Q: The target is a bacterial disulfide oxidoreductase, or possibly one domain of it, and the binder is a 79-residue minibinder.

Target: MRRTEDGKLEVFVYGTGIICASCVNAPSSEETASWLQSLFNRKYGEQIHVRYIDFQKPTNEEEKAFARRMMLEDLWYPVVLIEDEIVTEGNPNLKKIFKKLDQLGIKPIEDE

Starting binder: PPEEREEYMRNLIEIKMVLQSEFARDGYSPEDYRRFMKGLTPEDFRELMRIQREFERTGDREEYMRQMRAFKERKLREQ

Predicted complex (target, then binder):
């Protein structure tokens, strides 16, 4: 399981820093990642860390390989990866994400 | 030259973002989008790049979106 040094599950968001000036009211990939982190903080507490990766600026060989795949396969930006699996493409599908987290045993902290 | 290559890649990514957004608005899936993109020819990419560069010159967003939508609808009819 992909985890930070302090044991949080890592959720990866691959996107682009390019702002689509012609796209009206579209959130950036990085804003999507930030929004997901806030959502996970509220629902899961400190169990999950969202890592944003600009696919034009990969920092290691693994990120480079996935960035190439995004371009070659025309994946729908942004892409959410959990446990090396593409869980969602484009606007995050929360139902799919919550299902994947449940399958991994990541439980909500409270029903308040 | 490196600057021209970077500009080309930026324009290509913007084109893809616009098409992706239009497909999402019309209720298409990522698979539908990928199938559409796979069917594009080099001539199609040249046309998309022409539309993109015209927008860079004029700033005319309405005309840009009209041409991008027309391109999408035309290519979908051809499939």
């Amino acid at each position: 399981m992909r985890r930070t040094e302090d044991g949080k599950l890592e959720v990866f968001v691959y996107g682009t820093g390019i702002i689509c000036a012609s796209c009206v009211n579209a959130p950036s990939s990085e804003e999507t990642a930030s929004w997901l982190q806030s959502l996970f903080n509220r629902k899961y507490g400190e169990q999950i860390h969202v890592r944003y990766i600009d696919f034009q600026k990969p920092t290691n060989e693994e990120e480079k390989a996935f960035a190439r795949r995004m371009m070659l396969e025309d994946l729908w930006y942004p892409v959410v990866l959990i446990e090396d699996e593409i869980v969602t493409e484009g606007n995050p599908n929360l139902k799919k994400i919550f299902k994947k987290l449940d399958q991994l045993g990541i439980k909500p902290i409270e029903d308040e | 030259p490196p600057e021209e290559r970077e500009e080309y890649m930026r324009n290509l990514i913007e084109i893809k973002m616009v098409l992706q957004s239009e497909f999402a608005r019309d209720g298409y899936s990522p698979e539908d989008y990928r199938r559409f993109m796979k069917g594009l020819t080099p001539e199609d990419f040249r046309e998309l790049m022409r539309i993109q560069r015209e927008f860079e010159r004029t700033g005319d967003r309405e005309e840009y979106m009209r041409q991008m939508r027309a391109f999408k609808e035309r290519k979908l009819r051809e499939q």

Where do they meet?

A: Mostly on target loops, around Ile18 and from Asp74 to Tyr77, which face the binder's first two helices. All structures and binding effects here are predictions from modelled interfaces, not measurements.

Q: What does Gln20Arg + Tyr28Met do to the binder?

A: Gln20, in helix 1, lies against target Trp76 and Tyr77 and hydrogen-bonds to the latter's backbone; loop residue Tyr28 grazes Trp76. This candidate is expected to reduce affinity. Arginine keeps glutamine's contacts, and although binder Arg10 leaves target Ile18, the cause is unclear.

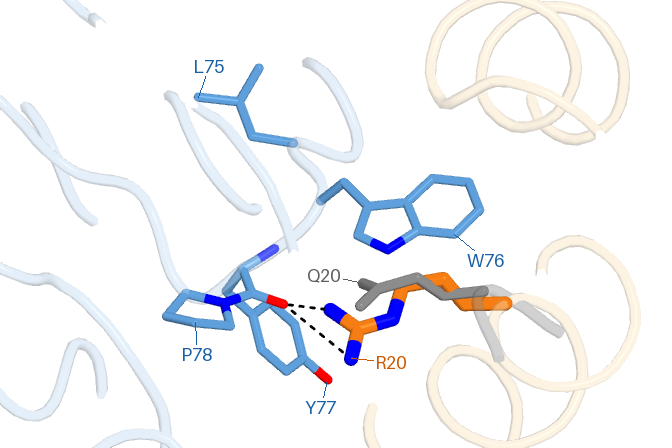
Gln20Arg, old side chain gray and new orange, with target Trp76 and Tyr77 in blue. Here and below, any dashes link polar atoms that lie close in one sampled model; the text goes by what most predictions agree on, which may be fewer bonds.

Q: And Ile13Phe + Phe23Arg?

A: Both are in helix 1. Ile13 nestles among target Ile18, Phe55, Gln56 and Met71, while Phe23 brushes target Trp76. Predicted affinity falls sharply. No reliable bound structure emerges, so crowding at position 13 is only a guess.

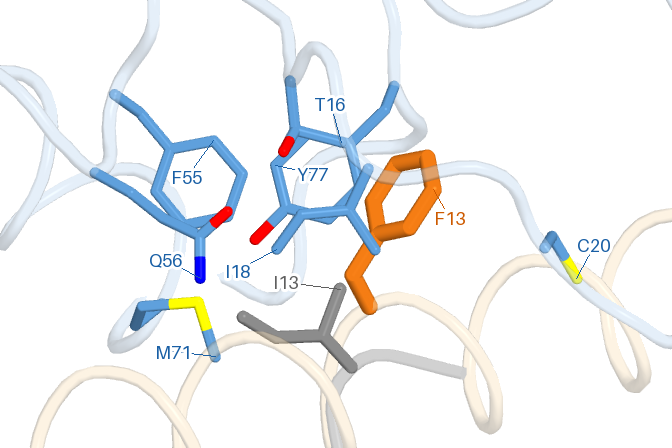
Ile13Phe with target Ile18, Phe55, Gln56 and Met71.

Q: What about Gln20Val alone?

A: Replacing the glutamine that contacts target Trp76 and Tyr77 is expected to reduce affinity. Valine reaches only Trp76 and cannot make the hydrogen bond, which probably matters.

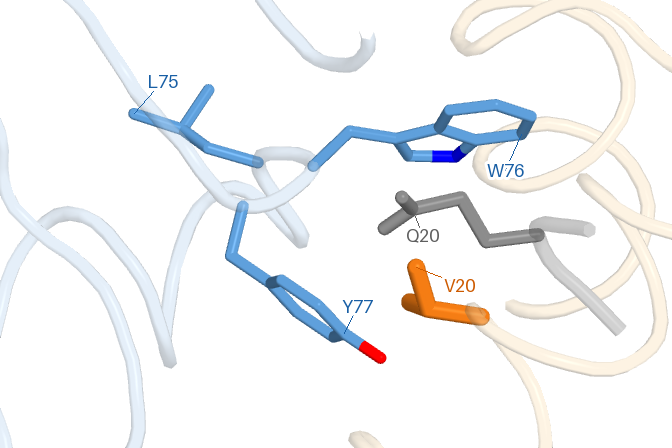
Gln20Val beside target Leu75, Trp76 and Tyr77.

Q: How does Met17Gln + Ser21Tyr + Phe55Tyr fare?

A: In helix 1, Met17 touches target Thr16, Cys20 and Tyr77. Ser21 has no stable partner, nor does the binder's Phe55 in helix 3. The trio is expected to enhance affinity and becomes the parent sequence. Gln17 adds a hydrogen bond to the target's Ile18 backbone. Tyr21 covers target Cys23, Val24 and Ala26, bonding to Val24's backbone, while Tyr55 skims target Ser22. Satisfying exposed loop backbone plausibly helps, though no mutation can be credited alone.

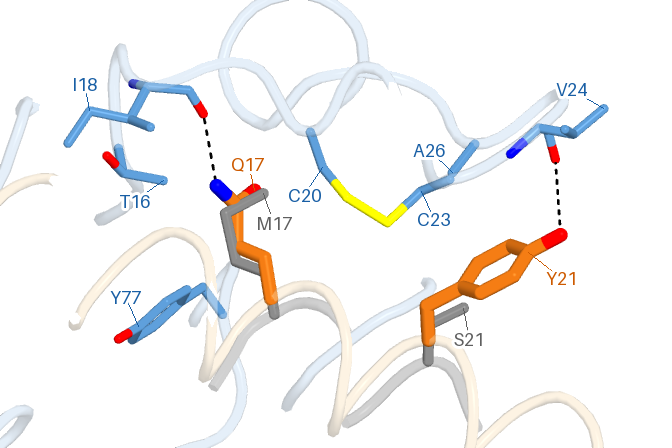
Met17Gln + Ser21Tyr with target Ile18, Cys20, Cys23 and Val24.

Q: What happens with Pro30Gln?

A: Pro30, in helix 2, rests on target Trp76 and Glu89. A large reduction in affinity is expected. Glutamine bonds to Glu89's backbone, but binder Phe23 loses its packing against Trp76, suggesting that the longer side chain disturbs the fit around that ring.

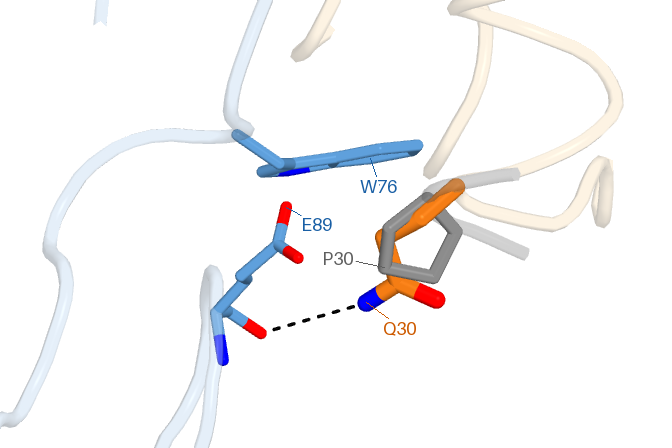
Pro30Gln beside target Trp76 and Glu89.

Q: And Ile13Val + Ser29Thr?

A: Ile13 now contacts target Thr16, Ile18, Phe55 and Gln56; Ser29, in a binder loop, just reaches target Trp76. This pair is expected to enhance affinity, and both join the parent sequence. Valine keeps those neighbours and adds target Tyr77, including a hydrogen bond from its own backbone, while Thr29 stays peripheral. A smaller side chain may let the helix settle closer, though the two effects are not separated.

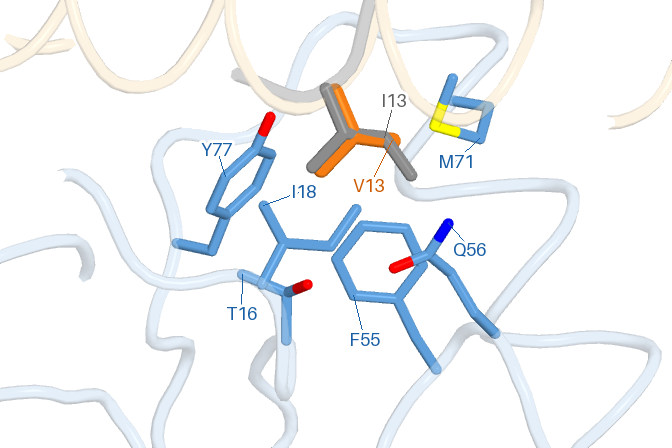
Ile13Val among target Thr16, Ile18, Phe55 and Tyr77.

Q: What of Gln20Arg + Tyr64Gln + Met65Glu?

A: Gln20 still holds target Trp76 and Tyr77, while Tyr64 and Met65, in helix 4, lean on target Ser22. Affinity is expected to drop steeply. Arg20 retains its contacts, Gln64 lets go, and Glu65 hydrogen-bonds to Ser22. New polar bonds may not repay the cost of taking charged groups out of water.

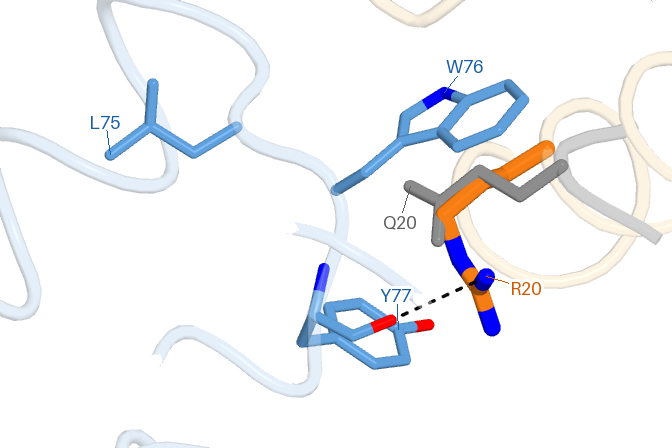
Gln20Arg near target Leu75, Trp76 and Tyr77.

Q: How about Val13Lys + Arg61Trp?

A: Val13 occupies the pocket around target Ile18, Phe55 and Tyr77; Arg61, in helix 4, meets target Ser22. The candidate is expected to reduce affinity greatly. Its placement is too uncertain to read contacts, but a charge would probably suit that largely nonpolar pocket poorly.

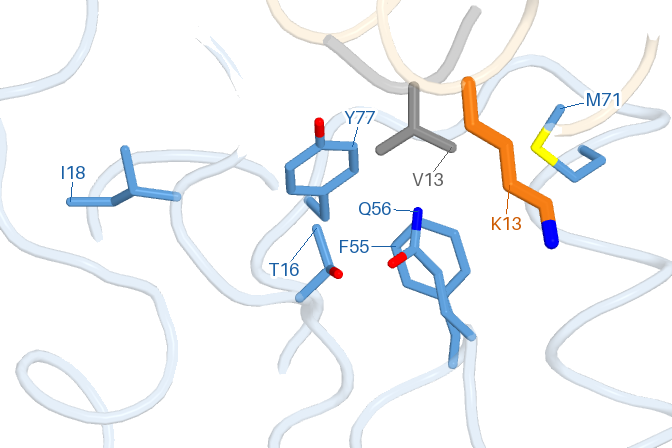
Val13Lys with target Ile18, Phe55 and Tyr77.

Q: And Val13Trp + Lys16Ile?

A: Val13 sits in that pocket, and Lys16, a turn along helix 1, forms a salt bridge with target Asp74. The predicted loss of affinity is large. Trp13 touches target Met71 but gives up Thr16, Gln56 and the Tyr77 hydrogen bond. Ile16 trades the salt bridge for contact with Tyr77, and binder Glu14 leaves target Ile18. Both bulk and lost charge pairing could contribute.

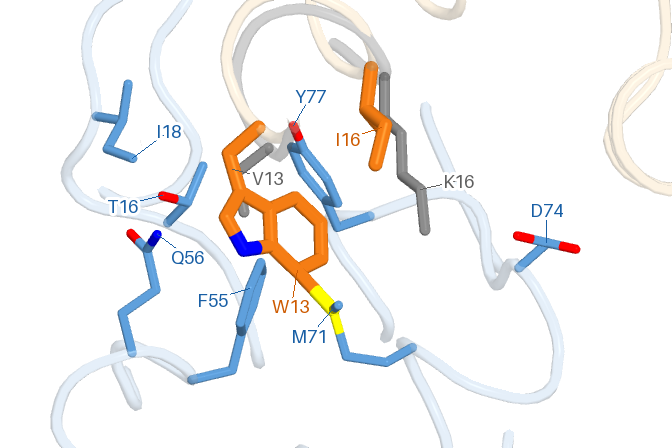
Val13Trp + Lys16Ile with target Ile18, Met71, Asp74 and Tyr77.

Q: What does Phe23Trp + Pro30Asn do?

A: Both original residues press on target Trp76, and Pro30 also on Glu89. Much lower affinity is expected. Asn30 hydrogen-bonds to Glu89, but Trp23 scarcely reaches Trp76, and binder Glu14 loses target Ile18. Looser packing may outweigh the added bond.

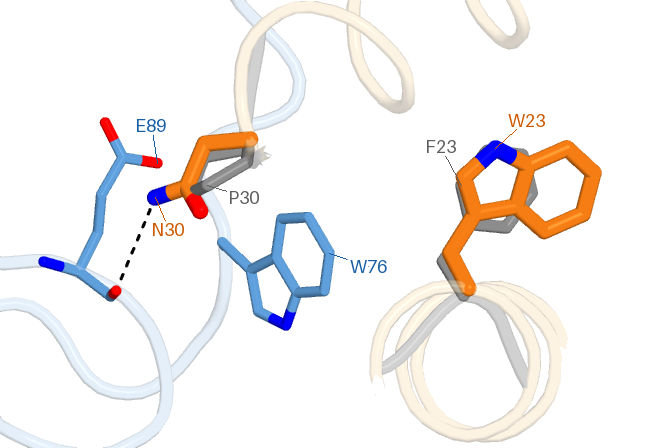
Phe23Trp + Pro30Asn beside target Trp76 and Glu89.

Q: And Phe23Val + Pro30Lys + Tyr55Ile?

A: Phe23 and Pro30 flank target Trp76, while Tyr55 lightly contacts target Ala21 and Ser22. Together the mutations are expected to reduce affinity substantially. Val23 still meets Trp76, Lys30 bonds to the target's Glu89 backbone, and Ile55 stays marginal. Binder Arg34 and Tyr64 gain hydrogen bonds, but Arg34 slips off target Asp74 and binder Met65 off Ser22. These mixed shifts identify no single cause.

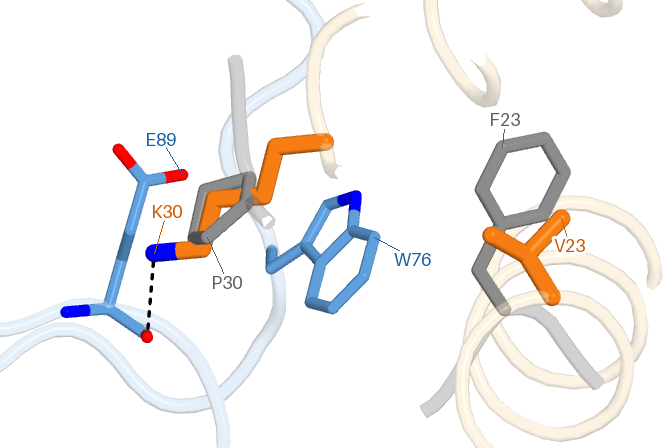
Phe23Val + Pro30Lys with target Trp76 and Glu89.

Q: What about Pro30Ala?

A: Exchanging the proline against target Trp76 and Glu89 leaves predicted affinity about unchanged, so the parent sequence stands. Alanine keeps both contacts, suggesting that compactness matters more than proline's ring.

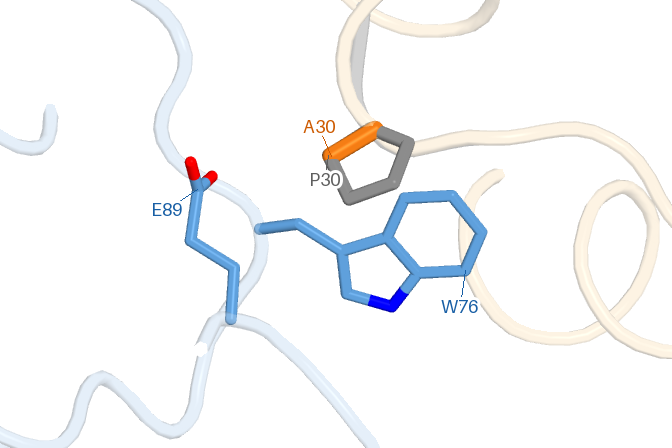
Pro30Ala next to target Trp76 and Glu89.

Q: And Tyr28Leu?

A: This loop tyrosine only grazes target Trp76. Affinity is expected to hold steady, and the mutation is not kept. Leucine is equally peripheral, which probably explains the tolerance, even though binder Glu14 loses target Ile18.

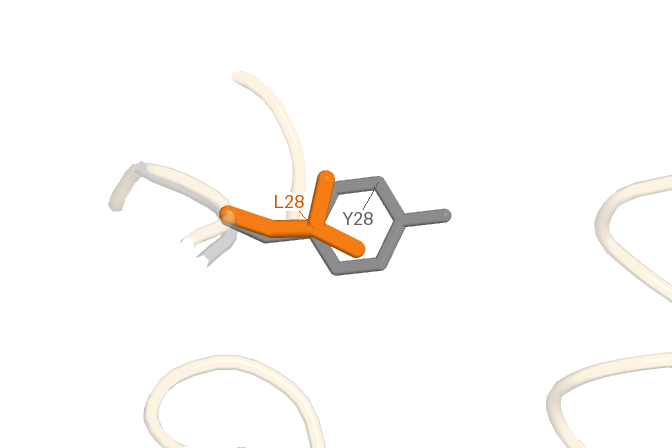
Tyr28Leu, with no target residue near enough to draw.

Q: How does Arg61Ala fare?

A: Arg61 lies against target Ser22. Shortening it is expected to enhance affinity, so Ala61 enters the parent sequence. Alanine hardly reaches Ser22, and the contacts do not explain the gain; perhaps a long, charged side chain is costly to hold there.

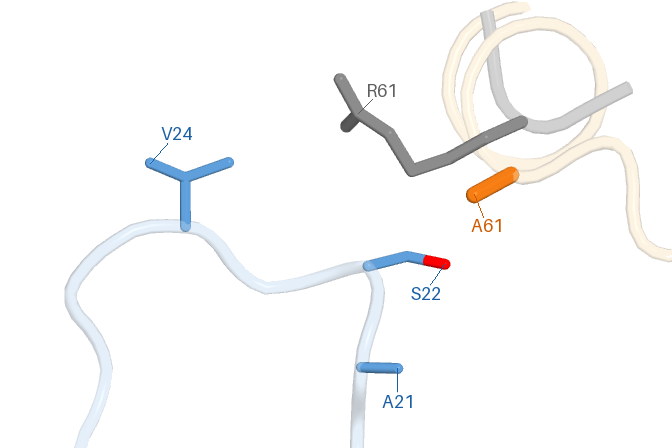
Arg61Ala near target Ala21, Ser22 and Val24.

Q: What happens with Lys16Ala?

A: Besides pairing with target Asp74, Lys16 now rests on target Met71 and bonds to its backbone. Expected affinity falls heavily. Alanine loses all of this, merely brushing target Tyr77, and binder Leu12 also leaves Met71. The lysine's reach and charge appear to anchor this region.

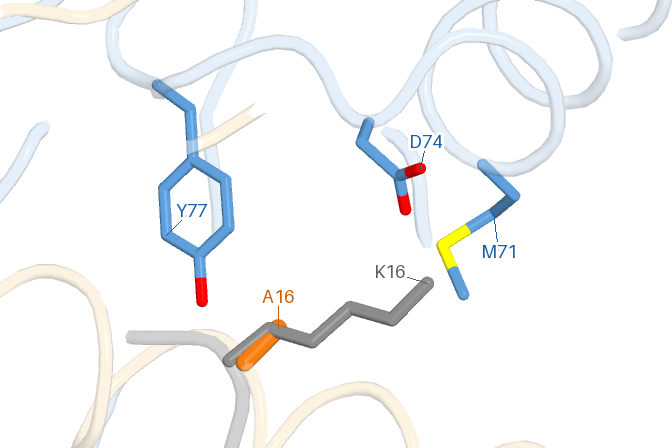
Lys16Ala with target Met71, Asp74 and Tyr77.

Q: And Pro30Tyr?

A: Pro30 still touches target Trp76 and Glu89. Tyrosine is expected to reduce affinity. Both contacts persist, so the cause is uncertain, though a preference for small residues would fit every substitution here.

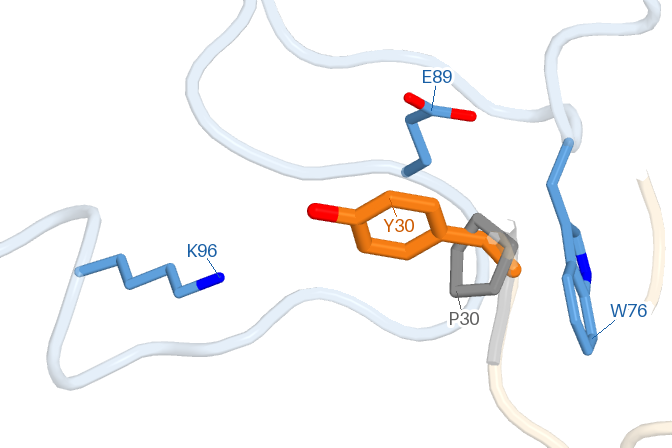
Pro30Tyr beside target Trp76, Glu89 and Lys96.

Q: Which candidate is best overall?

A: The one carrying Ile13Val + Met17Gln + Ser21Tyr + Ser29Thr + Phe55Tyr + Arg61Ala. Its interface is confidently modelled, and its predicted affinity is far above that of the starting binder.

Final binder: PPEEREEYMRNLVEIKQVLQYEFARDGYTPEDYRRFMKGLTPEDFRELMRIQREYERTGDAEEYMRQMRAFKERKLREQ

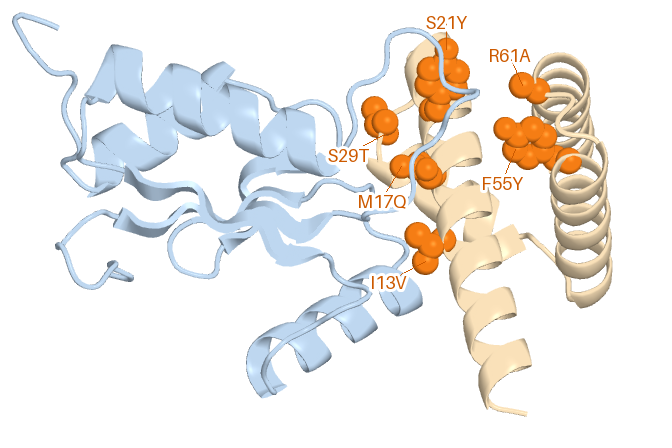
The final complex, with the target pale blue, the binder pale orange and the changed side chains as orange spheres.

Q: What does this target want from a binder?

A: The predictions favor an interface carried by helix 1: a small nonpolar residue at 13, lysine at 16 for target Asp74, and glutamine at 20 for the target's Tyr77 backbone. Gln17 and Tyr21 also bond to loop backbone, although their benefit, like Val13's, is seen only in combination. Around target Trp76, the predictions favor keeping Phe23 and a compact proline or alanine at 30, supported by the unvaried Tyr33 and by Arg34, which pairs with target Glu89. Alanine is preferred to arginine at 61.

They disfavor removing Lys16, shortening Gln20 to valine and enlarging residue 30, along with combinations that put bulk or charge at 13 or arginine at 20. An extra hydrogen bond does not appear to be worth disturbing the packing around it.